# Mutating a nanobody against the IS1181 transposase

Our target, from the IS1181 transposase of Streptococcus pneumoniae: MSRVRVQIMNQFHRKSHEYKAIKRYWKLIQQDSRKLSDKHFYRPTFRMHLTNKEILDKLLSYSQDLKHHYQLYQLLLFHFQNKEPEKFFELIEDNLKQVHPIFQTVFKTFLKDKENPNYSPQI

Our starting nanobody: QVQLVESGGGLVQPGGSLRLSCAASRSVSNLIYVGWYRQAPGKERESVASHEFPDKINYADSVKGRFTISRDNAKNTVYLQMNSLKPEDTAVYYCTTRKVGRRGLSWGQGTQVTVSS

In silico complex, binder last:
Amino acid sequence: MSRVRVQIMNQFHRKSHEYKAIKRYWKLIQQDSRKLSDKHFYRPTFRMHLTNKEILDKLLSYSQDLKHHYQLYQLLLFHFQNKEPEKFFELIEDNLKQVHPIFQTVFKTFLKDKENPNYSPQI
Amino acid sequence: QVQLVESGGGLVQPGGSLRLSCAASRSVSNLIYVGWYRQAPGKERESVASHEFPDKINYADSVKGRFTISRDNAKNTVYLQMNSLKPEDTAVYYCTTRKVGRRGLSWGQGTQVTVSS
């Protein structure tokens, strides 16, 4: 995810609202989406009262590339936590050509090692 | 390419219920978006219900409280439970999906729902 952060943030000017918002709230992008708080707090970055889920929705609206990798990451995390390796690898195979080259190397490593029943891929 | 087959349509009286089913050729848990659209004669196709991973669910205002979208990951099936049906709900209903990272929707062939006395 950290290399995806650099790629995404390079799409925006360093002083833009979008750059500052993504930088400030990057940890929300890394969290399990099922664990995000629904409590409203005032967020000076947006000048609005927002939940963490609403902040995330705004961040994902700034970049389709960010949205794609976020959704892929969350689905992989979901399948890993539920111990569903067949669905996990189906998702990797379906997305191998559409992800950043850095992820392609990681995905190829997962695909090479899927025959090993003791392997636990790091997400 | 995801293949989708709808079923469960038919003729029902006002106030009745139907459950539409959509069988998918891929794991429904890997379909980032699943949805139901409908098209009445002479009208444009409209969104009825949708579920975008992980838990973003939307309904058209005209069906809120009456219709429920759900998935059964074990059966690879998406459902639309339709209660308190009205004649205005008469339409061809289409199942739709989208894979992660794709913009286009995949569509089924549709199933007719008719609400009439």

The site was mostly helical. Target Leu72, Leu75, Phe78 and Leu91 offered hydrophobic surface, amid charges such as Lys53, Lys67, Lys87, Glu90 and Asp94. The binder met it with its loops CDR1, CDR2 and CDR3.

Every structure and outcome here was computed from modelled interfaces, not measured. Numbering is sequential along each chain, not an antibody scheme, and each trial began from the best design so far, the reference.

## Trial 1: Asn30Ser, Phe53His, Lys99Arg

We begin with a mutation in each loop. Binder Asn30 hydrogen-bonded to target His79 and the Lys87 backbone, Phe53 lay against target Gln74 and Leu75, and Lys99 grazed target Asp94.

The set came out level in the prediction and was dropped. Ser30 hydrogen-bonded to target Asp94, Arg99 formed a salt bridge with it, and His53 reached target Phe78. Gains may have offset losses.

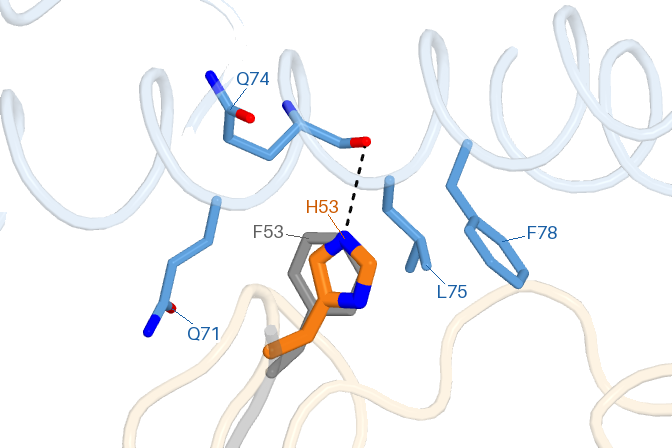
Phe53His beside target Gln71, Gln74, Leu75 and Phe78, with the old side chain gray, the new orange and the target's residues blue. Only one of the repeated predictions is pictured each time, with dashes for its possible hydrogen bonds; the discussion ignores those that don't recur across predictions.

## Trial 2: Val100Gly

In CDR3, Val100 rested on target Gln71 and Leu72. Removing its side chain was computed to be favorable, making this the reference.

Gly100 only brushed the target, while binder Ile32 moved from target Leu75 to Leu72. Perhaps less bulk let the loops settle better.

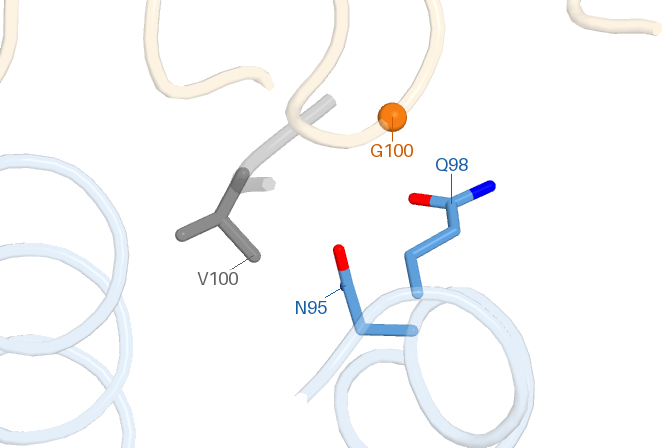
Val100Gly near target Asn95 and Gln98, with the old binder laid onto the new pose.

## Trial 3: Arg26Leu, Ser29Asn, Phe53Pro

Binder Arg26 paired with target Asp94, Ser29 made only glancing contact, and Phe53 packed against and hydrogen-bonded to target Gln71.

These mutations were predicted to be very harmful. No reliable pose emerged, so we can only suspect the lost charge or proline's constraint on the backbone.

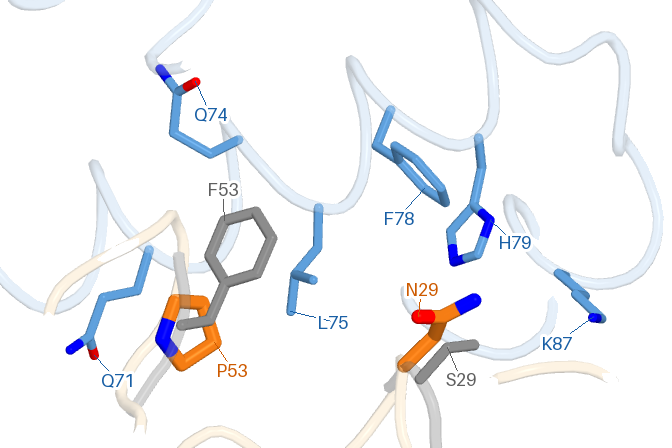
Phe53Pro and Ser29Asn with target Gln71, Leu75, His79 and Lys87.

## Trial 4: Asn30Thr

Binder Asn30 hydrogen-bonded to target His79, Glu90 and the Lys87 backbone. Threonine alone was expected to hurt badly, and the binder could not be placed with confidence. A shorter, branched side chain probably fitted poorly where the amide had been.

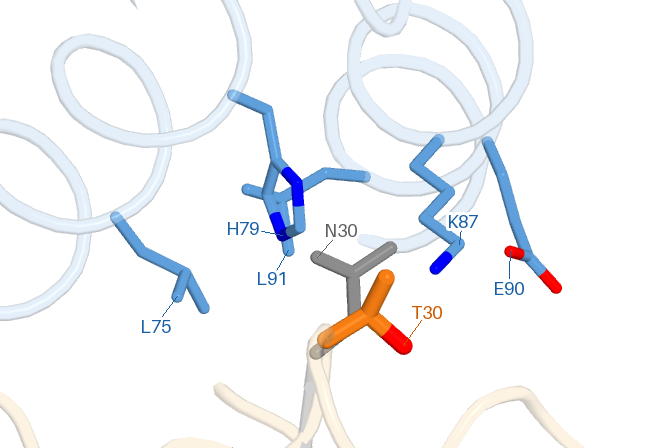
Asn30Thr among target His79, Lys87, Glu90 and Leu91.

## Trial 5: Ile32Phe, Glu52Lys, Phe53Leu

Binder Ile32 and Phe53 both leaned on the target helix around Gln71, and Glu52 formed a salt bridge with target Lys67.

The variant came out far behind in the prediction, without a trustworthy pose. Lysine facing lysine is a plausible cause, though either packing change could have contributed.

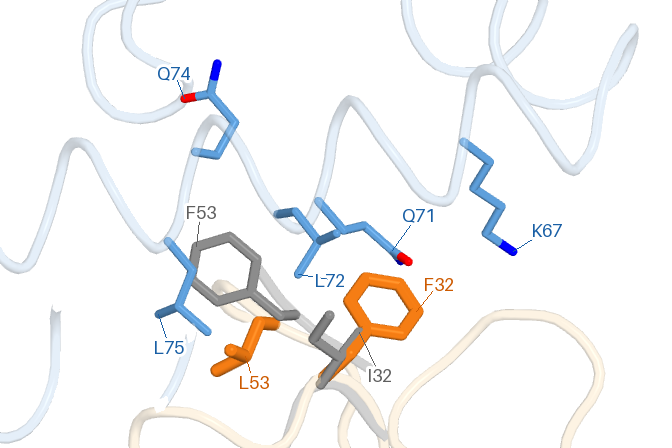
Phe53Leu and Ile32Phe laid onto the earlier pose, near target Lys67, Gln71 and Leu75.

## Trial 6: Ser29Ile

In CDR1, Ser29 skimmed target Leu75, His79 and Lys87. Isoleucine was predicted to be harmless, and the reference stood.

Ile29 nestled against target Phe78, His79 and Lys87, but binder Ser27 lost its packing on that lysine, possibly cancelling the gain.

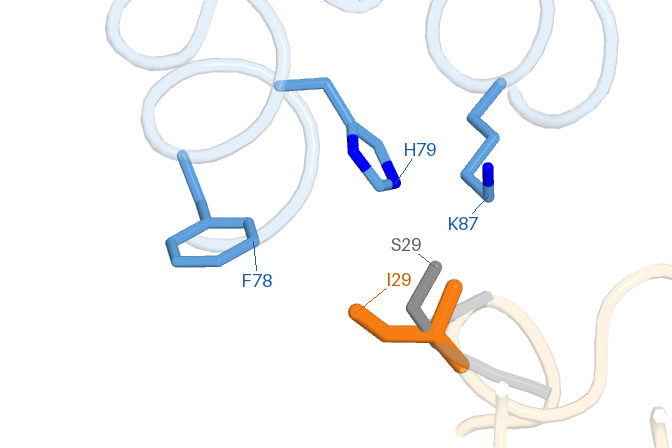
Ser29Ile beside target Phe78, His79 and Lys87.

## Trial 7: Ser27Asp

Binder Ser27 touched target Lys87 and hydrogen-bonded to Glu90. Aspartate was computed to be neutral and was not kept.

It gained a salt bridge to target Lys87 but gave up the side-chain bond to Glu90, apparently an even trade.

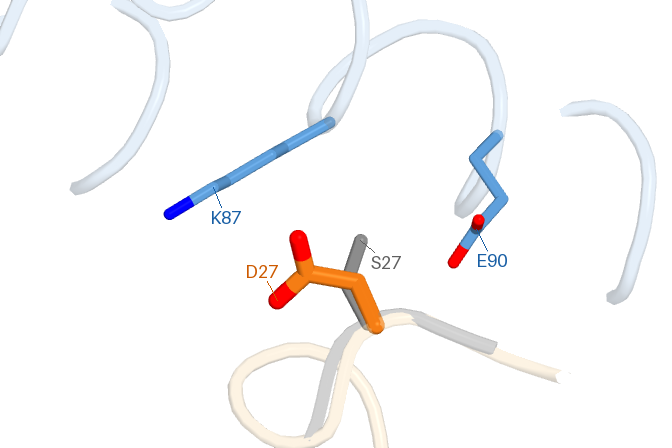
Ser27Asp with target Lys87 and Glu90.

## Trial 8: Gly101Leu

In CDR3, Gly101 scarcely reached target His68 and Gln98. Leucine was expected neither to help nor to hurt, so glycine stayed.

Yet Leu101 packed widely, including against target His68, Leu72 and Val99. Notice that added contact need not improve a prediction.

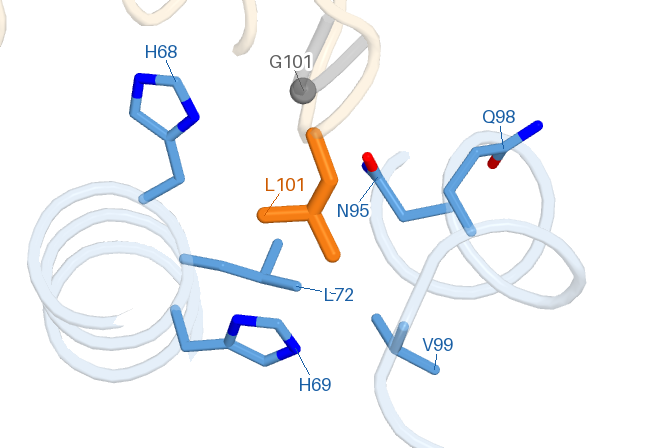
Gly101Leu among target His68, Leu72, Gln98 and Val99.

## Trial 9: Asn30Leu

We return to binder Asn30 and its hydrogen bonds to target His79, Lys87 and Glu90. Leucine, similar in size but nonpolar, was computed to be unfavorable.

Leu30 lay against target Lys87, Glu90 and Leu91 without those bonds, suggesting that filling the space was not enough.

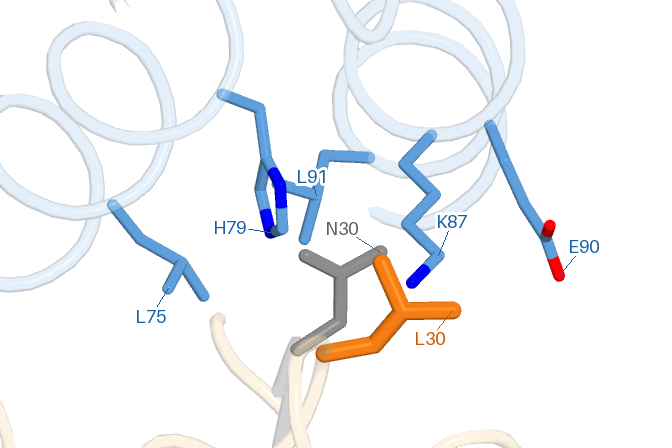
Asn30Leu with target His79, Lys87, Glu90 and Leu91.

## Trial 10: Ser29Ile, Ile32Val, Lys99Arg

Binder Ser29 touched the target lightly, Ile32 sat on target Gln71 and Leu72, and Lys99 had no stable partner. The combination came out ahead in the prediction and became the reference.

Ile29 again met target Phe78, Val32 stayed on target Gln71, and Arg99 formed a salt bridge with target Asp94. Ser29Ile alone had been neutral, so the gain probably involved its companions.

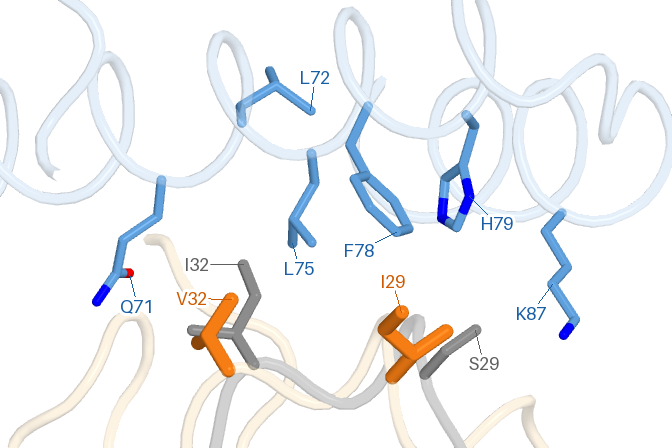
Ser29Ile and Ile32Val with target Gln71, Leu72, Phe78 and His79.

## Trial 11: Gly104Ser

In CDR3, Gly104 had no lasting contact with the target. Serine was predicted to be helpful and was carried forward.

Ser104 had none either, but binder Arg103 now packed against target His68. Serine may have steadied the loop, since it allows fewer backbone shapes than glycine.

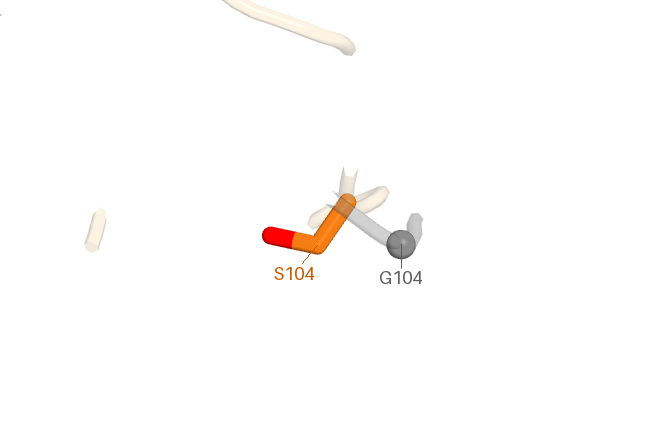
Gly104Ser, with no target residue close enough to draw.

## Trial 12: Glu52Arg, Asp55Ser, Gly100Leu

Binder Glu52 and Asp55 paired with target Lys67 and Lys53 respectively, and the Gly100 backbone hydrogen-bonded to target Asn95. Together the mutations were computed to be strongly unfavorable.

Both salt bridges vanished, and Arg52 put positive charge beside target Lys67. Leu100 packed broadly, while CDR1 lost bonds to target Glu90 and Asp94. Repulsion and crowding may both have mattered.

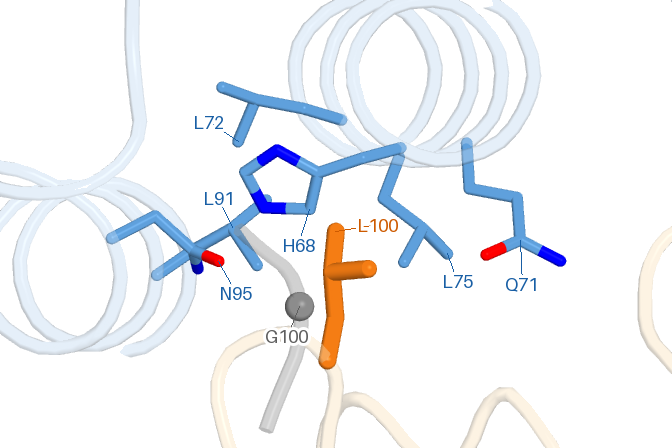
Gly100Leu among target His68, Gln71, Leu72, Leu91 and Asn95.

## Trial 13: Ile29Ser, Phe53Gly, Arg103Ser

Binder Ile29 rested on target Phe78, Phe53 covered target Gln71, Gln74 and Leu75, and Arg103 paired with target Asp65. Shrinking all three was expected to hurt greatly.

The replacements hardly reached the target, and the pose shifted. Too much support had probably gone at once, though we cannot apportion the loss.

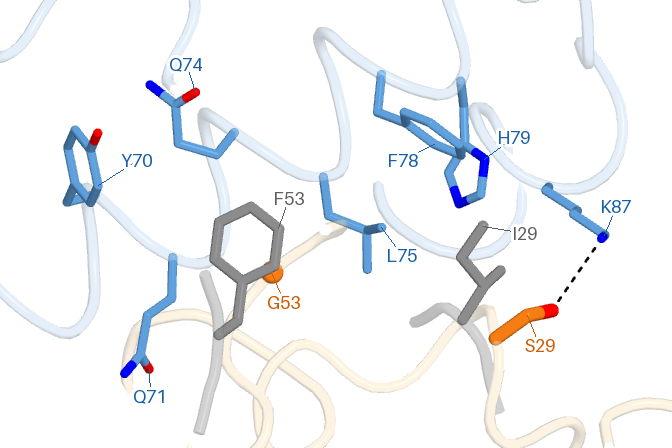
Phe53Gly and Ile29Ser with target Gln71, Leu75, Phe78 and His79.

## Trial 14: Val34Ile, Asp55Arg, Ile57Thr

Binder Asp55 formed a salt bridge with target Lys53, whereas binder Val34 and Ile57 had no regular target partners. This set was predicted to be helpful, giving a new reference.

Arg55 paired with target Asp57 instead, while lying along Lys53 and bonding to its backbone. Binder Phe53 traded target Leu75 for Tyr70. Arginine's reach may have reseated CDR2, but Ile34 and Thr57, still off the interface, could have acted indirectly.

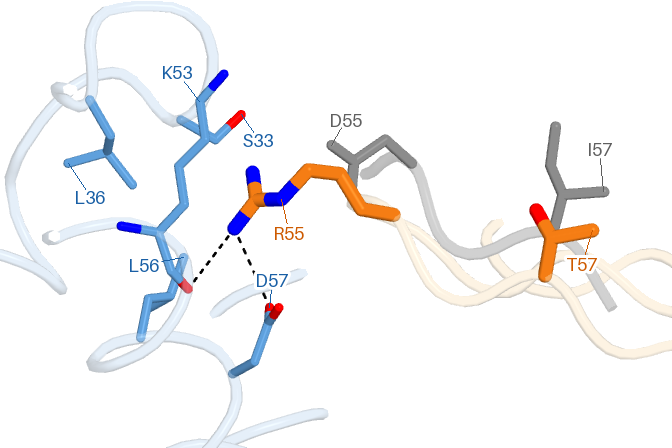
Asp55Arg and Ile57Thr with target Lys53, Leu56 and Asp57.

## Trial 15: Arg26Gly, Phe53Pro, Arg99Ile

Binder Arg26 and Arg99 both paired with target Asp94, and Phe53 lay on target Tyr70, Gln71 and Gln74.

In the prediction this variant came out far behind, with no dependable pose. Losing both arginines is one likely reason, and proline in place of the aromatic ring is another.

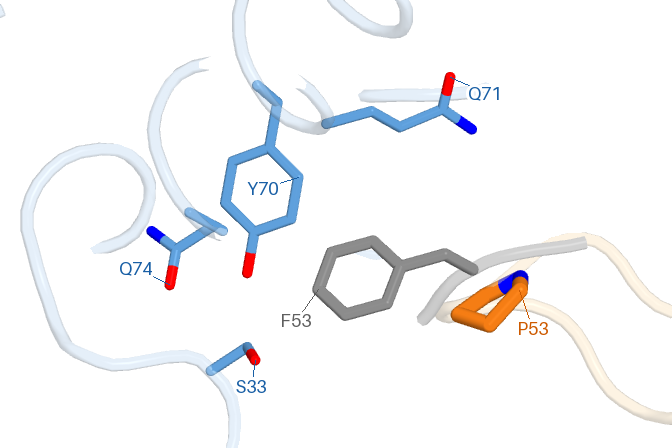
Phe53Pro laid onto the earlier pose, near target Tyr70, Gln71 and Gln74.

## Trial 16: Ser27Asn, Arg55Phe, Gly101Arg

Binder Ser27 hydrogen-bonded to target Glu90, Arg55 paired with target Asp57, and Gly101 made only faint contact. The mutations were predicted to be very harmful.

Asn27 kept its bonds and Arg101 paired with target Asp65, but Phe55 offered only packing, on target Lys53 and Leu56. Losing Arg55's polar contacts may have mattered, although the contacts do not clearly explain so large a drop.

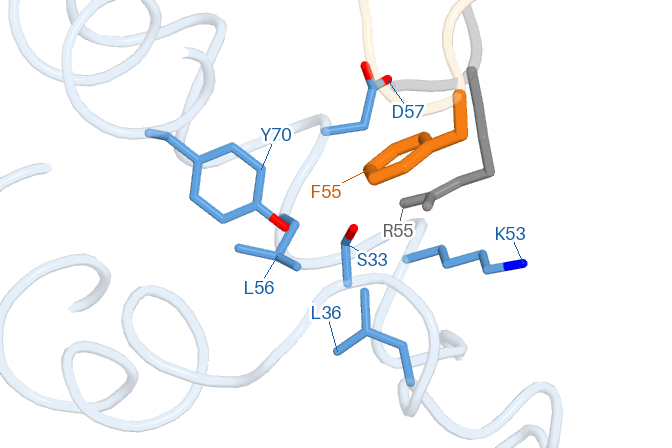
Arg55Phe with target Lys53, Leu56 and Asp57.

## The resulting design

The best design came from trial 14 and was far ahead of the start in the prediction, with a confidently modelled interface. It carried Ser29Ile, Ile32Val, Val34Ile, Asp55Arg, Ile57Thr, Lys99Arg, Val100Gly and Gly104Ser.

Its sequence: QVQLVESGGGLVQPGGSLRLSCAASRSVINLVYIGWYRQAPGKERESVASHEFPRKTNYADSVKGRFTISRDNAKNTVYLQMNSLKPEDTAVYYCTTRRGGRRSLSWGQGTQVTVSS

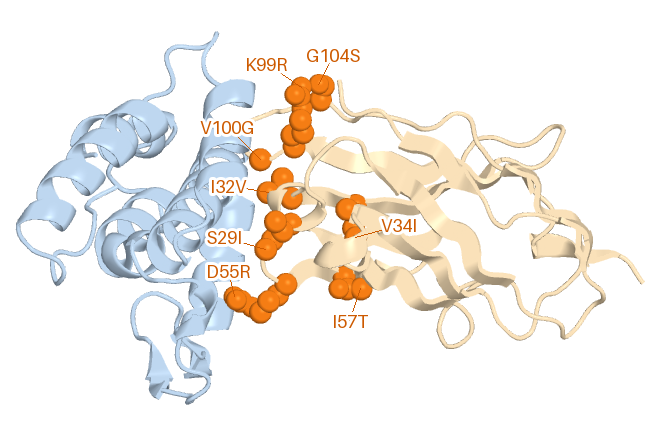
The final complex, target pale blue and binder pale orange, with side chains that differ from the start as orange spheres.

So what did this target want? The predictions favored polar contacts around modest hydrophobic packing. The clearest case was binder Asn30, whose amide suited target His79, Lys87 and Glu90. On the evidence of grouped mutations, they also favored matched charges: binder Arg26 and Arg99 at target Asp94, Arg55 at target Asp57, Arg103 at target Asp65, and Glu52 at target Lys67.

For packing, they favored an aromatic ring at binder position 53, against target Tyr70, Gln71 and Gln74, with aliphatic side chains at binder 29 and 32. In CDR3, single mutations supported glycine at 100 and serine at 104.

They argued against threonine or leucine at binder position 30 and, less directly, against positive charge at 52, proline or glycine at 53, bulk at 100, and stripping away the interface arginines.